Q: What is the target, and where does the binder sit?

A: It is a PAS domain-containing protein from Bacillota, possibly a single domain of it. A nanobody is modelled against a site where helices, strands and loops form a hydrophobic pocket with charged surroundings. Every structure and binding outcome here is computed, with no measured affinity behind it.

Q: The target sequence is: MAEVMKAIPFTQFSMEMRSGKIIDIDDGFTELLGYTEDDFEAGIVFKQFVPSVEYEEVITELREKFIDKRYVSYVQEFVAKDGKPLKVVAFYKIENKLLAGHRVIKVSAAVIE

The starting nanobody is: QLQLVESGGGLVQPGGSLRLSCEASGFTFRLYDMGWYRQAPGKQRELVAFIMPSGIPDYADSVKGRFTISRDNAKNTVYLQMNSLRPEDTAIYYCAKLAMFIVDDDEDDYDYWGKGTPVTVSS

Predicted structure:
């Protein structure tokens, strides 16, 4: 029997750089984090799925990394809507495009347990 | 008081060159990404290029290879060298201080841009 390759659970989404508003999501976002399309239409921000006790540290670390790079990676936790933690490696890319006058970040995150 | 003062715009023929300058004051310039927006009549403002504190640039596809953004952190100045200009580059060009990565909605750290400098590419 051929060995089945296991897919690494991951998601891609975009956010508006200043506010952290989520502006695109894939099926992985819904599957991993539990937010529905209705939640997306009501509005989701990055802060909602980063552990609150670590949020300021995460933001500070990412800001420091972005000083000299437009592509950064960070090992962090996301928290699903139901409170379940996910350990991820997240890749952040600042895009040269705007939404409502602010730059957009493309995020790719893979669950690493 | 935060200020961004653009200069260097003007009238130029297709294929010509212009160098825009922007002198910044009222914030810690060396810590911020800086950029150039442009807006043509009846069109949305677009980000043409931005440059990180380290000098690493990024460009819109429409100007890549023709425009060069640079900065001088000692002079609080950002530049846009525009070569091989085309009529489609006609716009008002705005220097911008770009917001830091992710601020809460309650934070005061917003994008700012200057009053602009007009560039006309025409025969």
């Amino acid at each position: 029997m051929a060995e089945v390759m296991k897919a690494i659970p991951f998601t891609q989404f975009s956010m508006e750089m200043r506010s952290g508003k989520i502006i695109d999501i894939d099926d992985g976002f819904t599957e991993l984090l539990g937010y529905t399309e209705d939640d997306f239409e009501a509005g989701i921000v990055f802060k909602q799925f980063v552990p609150s006790v670590e949020y300021e540290e995460v933001i500070t670390e990412l800001r420091e990394k972005f000083i000299d790079k437009r592509y950064v990676s960070y090992v962090q936790e996301f928290v699903a809507k139901d409170g379940k933690p996910l350990k991820v490696v997240a890749f952040y890319k600042i895009e040269n495009k705007l939404l409502a006058g602010h730059r957009v970040i493309k995020v790719s995150a893979a669950v690493i347990e | 008081q935060l200020q961004l003062v653009e200069s260097g715009g003007g009238l130029v023929q297709p294929g010509g060159s212009l160098r825009l300058s922007c002198e910044a004051s009222g914030f810690t310039f060396r810590l911020y990404d800086m950029g150039w927006y442009r807006q043509a009549p009846g069109k949305q403002r677009e980000l043409v290029a931005f440059i990180m504190p380290s000098g690493i640039p990024d460009y819109a596809d429409s100007v890549k290879g023709r425009f060069t953004i640079s900065r001088d952190n000692a002079k609080n100045t950002v530049y846009l060298q525009m070569n091989s200009l085309r009529p489609e580059d006609t716009a008002i060009y705005y220097c911008a201080k770009l917001a830091m990565f992710i601020v809460d909605d309650d934070e005061d750290d917003y994008d700012y841009w200057g009053k602009g400098t007009p560039v006309t590419v025409s025969s």

Numbering each chain sequentially, what do the nanobody substitutions F50Y, Y59T, L98I and Y110D do together?

A: Phe50 lies against target Ile94, Asn96 and Arg103, and the Tyr59 backbone hydrogen-bonds to that asparagine. Binder Leu98 and Tyr110 meet target Arg103 and Arg18, respectively. Predicted affinity falls. No reliable binding geometry emerges, and the loss cannot be assigned to any one substitution.

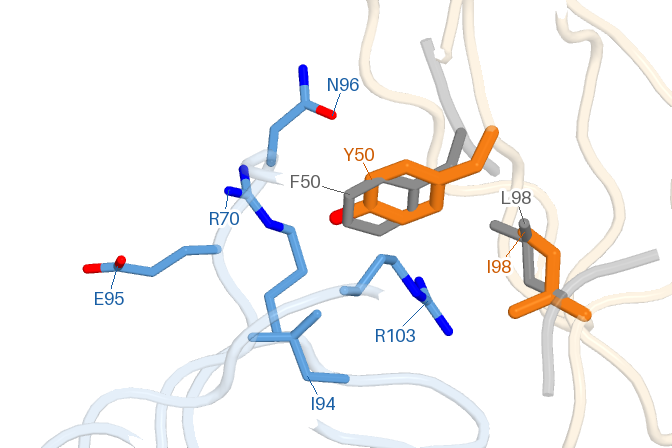
F50Y and L98I are shown with old side chains in gray, new ones in orange, and target residues including Ile94, Asn96 and Arg103 in blue. Each close-up shows one of several predicted models, with close polar atoms joined by dashes; a bond that most other predictions lack is treated as absent in the text.

Q: What about L31R with M100I?

A: Leu31 in CDR1 has no consistent partner, while Met100 in CDR3 grazes target Met17 and Arg18. Predicted affinity holds about level, so the parent sequence stays. Ile100 rests against target Arg63, and Arg31 finds no lasting contact.

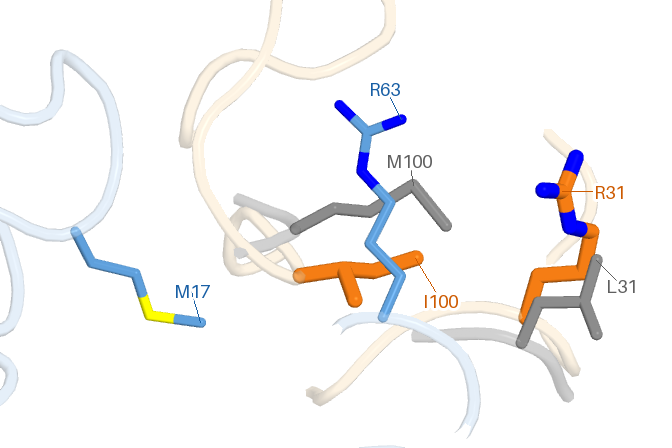
M100I and L31R are shown with target Met17 and Arg63.

Q: And I56F alone?

A: Ile56 in CDR2 only brushes target Asp68. There is little change in predicted affinity, and the mutant is set aside. The ring makes fuller contact with Asp68, but a carboxylate probably offers it little.

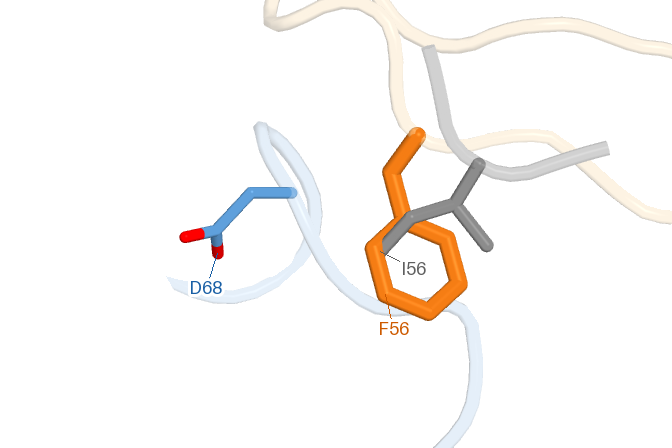
I56F is shown with target Asp68.

Q: How does a mutant with M52Y, A99P, M100L and I102D fare?

A: Met52 in CDR2 contacts target Asp68, Lys69 and Arg70. In CDR3, the Ala99 backbone bonds to target Arg103, Met100 is marginal, and Ile102 sits among target Met15, Gly20, Phe46 and Ile59. Predicted affinity falls, leaving no dependable pose. Burying an aspartate or constraining the loop with proline could each be costly.

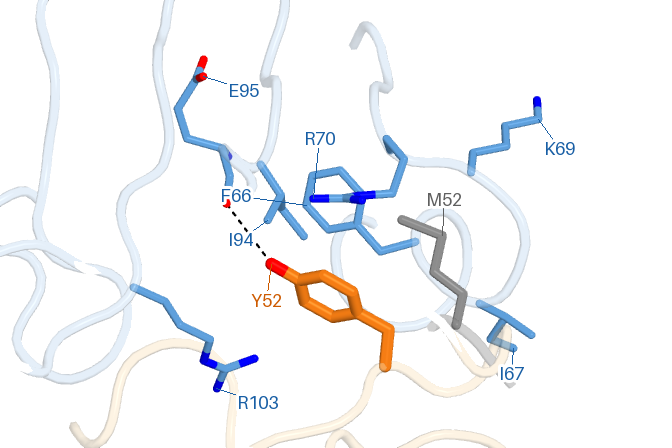
M52Y is shown with target residues including Phe66, Lys69 and Arg70.

Q: What does L98K do?

A: Binder Leu98, early in CDR3, leans on target Arg103. With lysine there, predicted affinity falls. The complex is too uncertain to read contacts from, though repulsion from that arginine is a plausible cause.

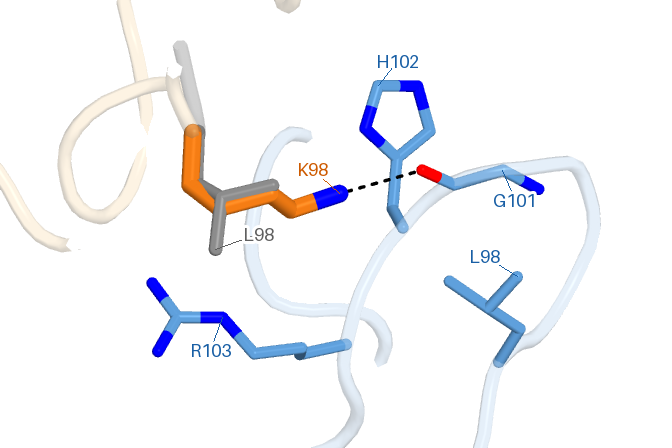
Binder L98K is shown with target Leu98, Gly101, His102 and Arg103.

Q: Suppose S54G, F101Y, D104Q and D109S come together?

A: Ser54 touches target Asp68, and both aspartates skim target Arg18. Phe101 nestles among target residues including Met15, Met17, Leu62, Phe66 and Ile105. Predicted affinity falls, and the nanobody has no convincing placement. A hydroxyl may suit that oily pocket poorly, but its effect is not isolated.

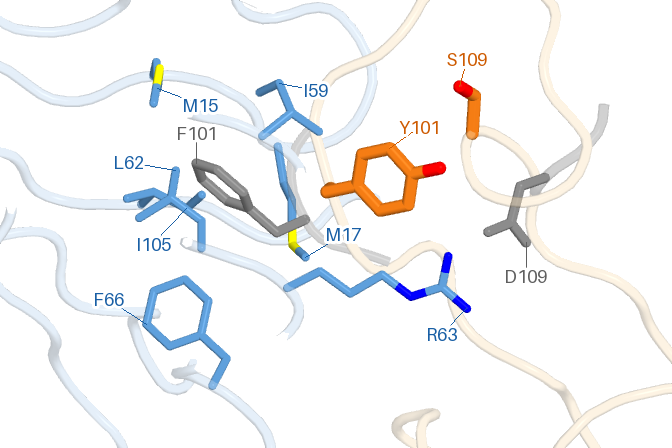
F101Y and D109S are shown with target residues including Met15, Leu62 and Phe66.

Q: What happens with D58R?

A: Asp58 in CDR2 forms a salt bridge with target Arg70 and touches target Asn96. Reversing the charge makes predicted affinity fall. No trustworthy pose remains, perhaps because attraction to Arg70 becomes repulsion.

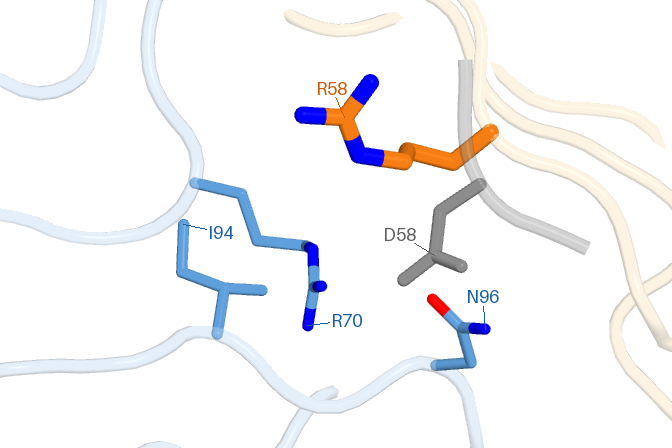
D58R is shown with target Arg70, Ile94 and Asn96.

Q: And S54G with I102G?

A: These remove the serine side chain beside target Asp68 and the isoleucine in the pocket. Predicted affinity is roughly unchanged, so the starting design remains the parent sequence. Gly54 makes a backbone hydrogen bond with target Ile67, while Gly102 hardly reaches target Ile59 and Arg63. Either the isoleucine is dispensable or the new bond may offset its loss.

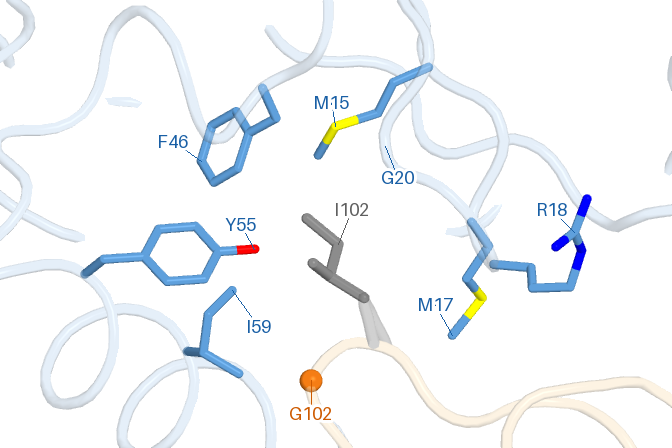
I102G is shown with target residues including Met15, Phe46 and Ile59.

Q: What comes of L31R, M52Q, I56F and I102E?

A: Leu31 lacks a partner, Met52 lies along target Asp68 to Arg70, Ile56 brushes that aspartate, and Ile102 occupies the pocket. Predicted affinity rises, and this mutant becomes the parent sequence.

The nanobody shifts. Arg31 forms a salt bridge with target Glu64, and Glu102 with target Arg18. Gln52 hydrogen-bonds to the target's Phe66 and Lys69 backbones and to its Arg70, against which Phe56 now rests. The Ser54 and Met100 backbones gain bonds to target Ile67 and Arg63, respectively, while binder Asp33 and Tyr110 lose some packing. Better polar pairing around the pocket may explain the gain, though no single substitution can claim it.

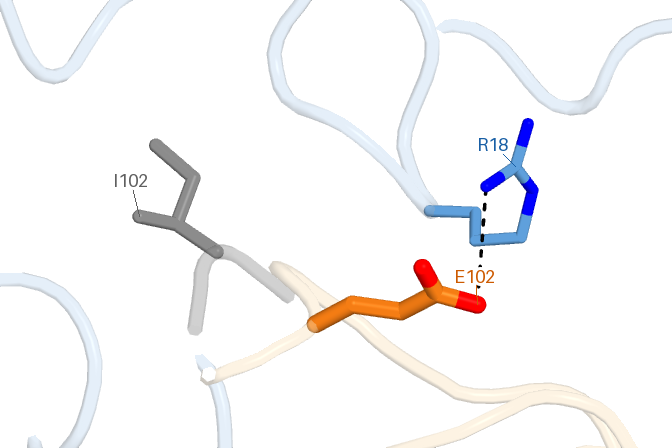
I102E is shown with target Arg18, the old binder laid onto the new pose.

Q: From there, what do V103R and D109Y do?

A: In CDR3, Val103 lightly touches target Glu56, Ile59 and Arg63, and Asp109 now has a salt bridge to Arg63. Predicted affinity rises, and both substitutions are kept. Binder Arg103 pairs with target Glu56, while Tyr109 lies against target Arg63. These contacts seem to outweigh the lost bridge and the closeness of the two arginines.

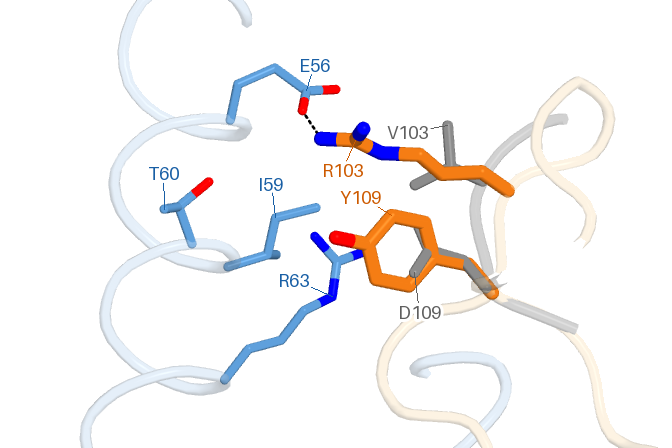
V103R and D109Y are shown with target Glu56, Ile59, Thr60 and Arg63.

Q: How about Y110R?

A: Tyr110 in CDR3 has had no stable target contact since the shift. Predicted affinity rises, so Arg110 joins the parent sequence. It has no steady partner either, and the contacts leave the gain unexplained.

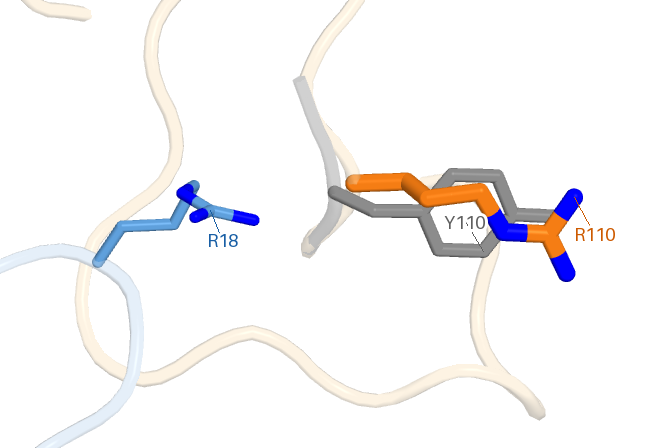
Y110R is shown with target Arg18.

Q: What follows from R31S, Q52T, S54G and F56I?

A: Arg31 pairs with target Glu64, while Gln52, Ser54 and Phe56 hold the target stretch from Phe66 to Arg70. Predicted affinity falls sharply. Ile56 still meets Arg70, but the other new residues make only glancing contact, and binder Asp58 trades its salt bridge for contact with target Lys97. The polar network appears to unravel.

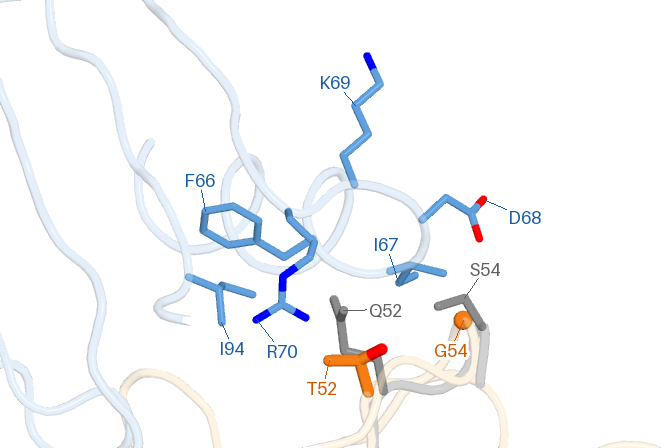
Q52T and S54G are shown with target Phe66 through Arg70 and Ile94.

Q: And Q52Y with A99Q?

A: Gln52 bonds to target Phe66, Lys69 and Arg70, and the Ala99 backbone to target Arg103. The result is a large fall in predicted affinity. Tyr52 turns to target Ile94 and the Glu95 backbone, and Gln99 scarcely engages anything. Binder Ser54 loses its contacts and Asp58 its salt bridge. The bulky ring may displace CDR2, although A99Q could contribute.

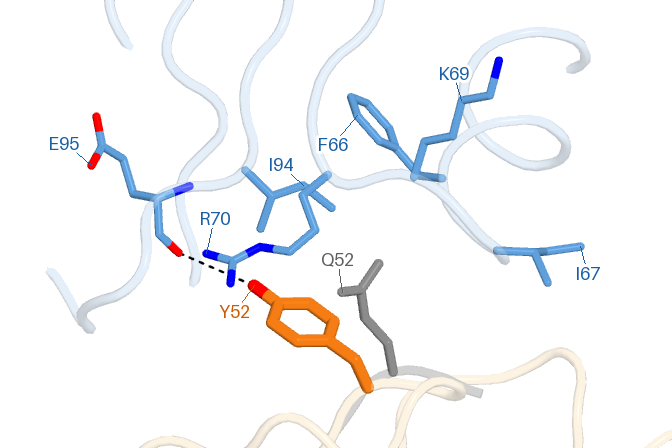
Q52Y is shown with target residues including Arg70, Ile94 and Glu95.

Q: What about P53I, D58S, E102Y and Y109E?

A: Pro53 rests on target Ile67 and Tyr109 on target Arg63, while Asp58 and Glu102 pair with target Arg70 and Arg18. Predicted affinity falls steeply. Ile53 keeps the Ile67 contact, Ser58 hydrogen-bonds to Arg70, Tyr102 retains only the backbone bond to Arg18, and Glu109 just grazes that arginine. The salt bridges from binder positions 33, 58 and 102 vanish, a likely part of the cost.

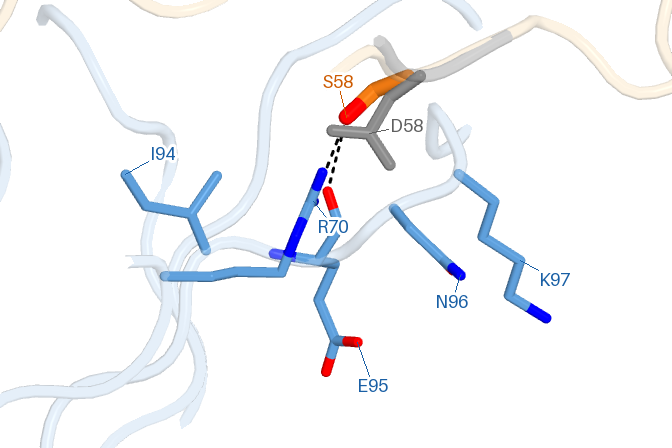
D58S is shown with target residues including Arg70, Glu95 and Asn96.

Q: What does P53L do by itself?

A: Pro53 in CDR2 sits against target Ile67. Predicted affinity falls by a wide margin. Leucine still touches Ile67, but neighbouring binder Gln52 loses its bonds to the target's Phe66 and Lys69 backbones. Proline's rigidity probably holds the loop in shape for them.

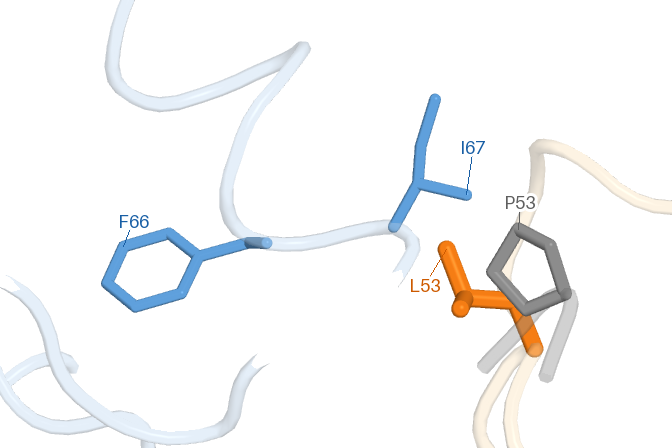
P53L is shown with target Phe66 and Ile67.

Q: And F101Y with Y109H?

A: In this parent sequence, Phe101 lies among target Met15, Gly20, Phe46, Ile59 and Leu62, roughly where Ile102 began, and Tyr109 covers target Arg63. Predicted affinity falls heavily. Tyr101 gives up those pocket contacts for target Tyr55, and His109 hardly reaches Arg63. The cost of burying a hydroxyl would fit both mutants containing F101Y, but neither tests it alone.

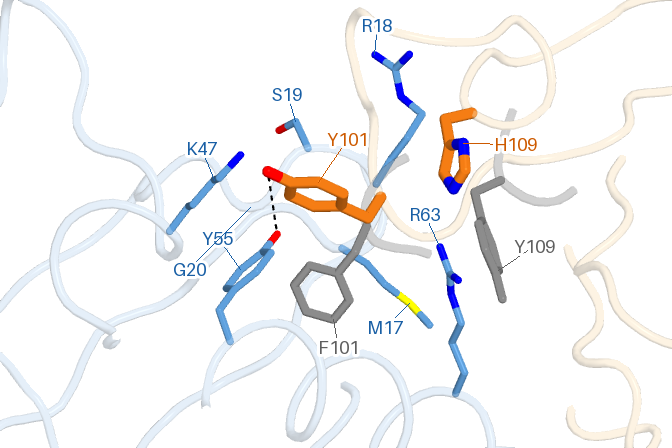
F101Y and Y109H are shown with target residues including Arg18, Tyr55 and Arg63.

Q: Which design comes out best overall?

A: The one carrying L31R, M52Q, I56F, I102E, V103R, D109Y and Y110R. Its predicted affinity is far above the starting design's, and its interface is modelled with confidence.

Its sequence is: QLQLVESGGGLVQPGGSLRLSCEASGFTFRRYDMGWYRQAPGKQRELVAFIQPSGFPDYADSVKGRFTISRDNAKNTVYLQMNSLRPEDTAIYYCAKLAMFERDDDEDYRDYWGKGTPVTVSS

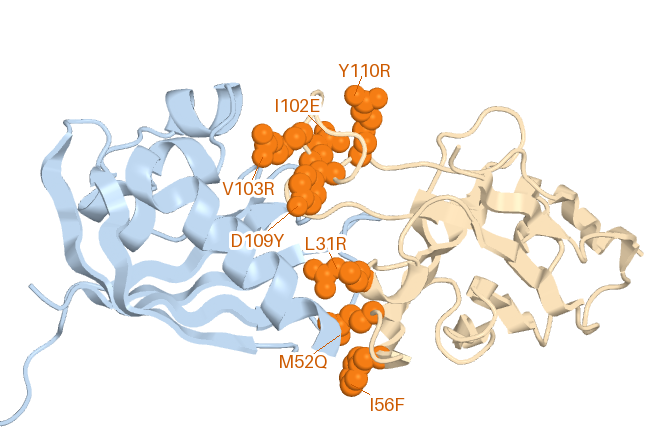
The whole final complex is shown with the target pale blue, the binder pale orange and side chains that differ from the start as orange spheres.

Q: So what does this target want from a binder?

A: The predictions favor a hydrophobic anchor surrounded by matched charges. Binder Phe101 fills the pocket, with Met100 alongside. Acidic side chains at binder positions 33 and 58 meet target Arg103 and Arg70, and those at 102 and 111 meet target Arg18. Arginines at binder 31 and 103 face target Glu64 and Glu56.

In CDR2, they favor Gln52, Pro53 and Ser54, a segment that hydrogen-bonds to the target backbone. Aromatic rings at binder 56 and 109 lie against target Arg70 and Arg63, and arginine is preferred at 110 for no evident structural reason.

The clearest things to avoid, from single substitutions, are positive charge at binder 58 or 98 and leucine in place of Pro53. Tyrosine at 52 or 101 also looks unfavorable in the predictions, though that evidence comes only from combined substitutions.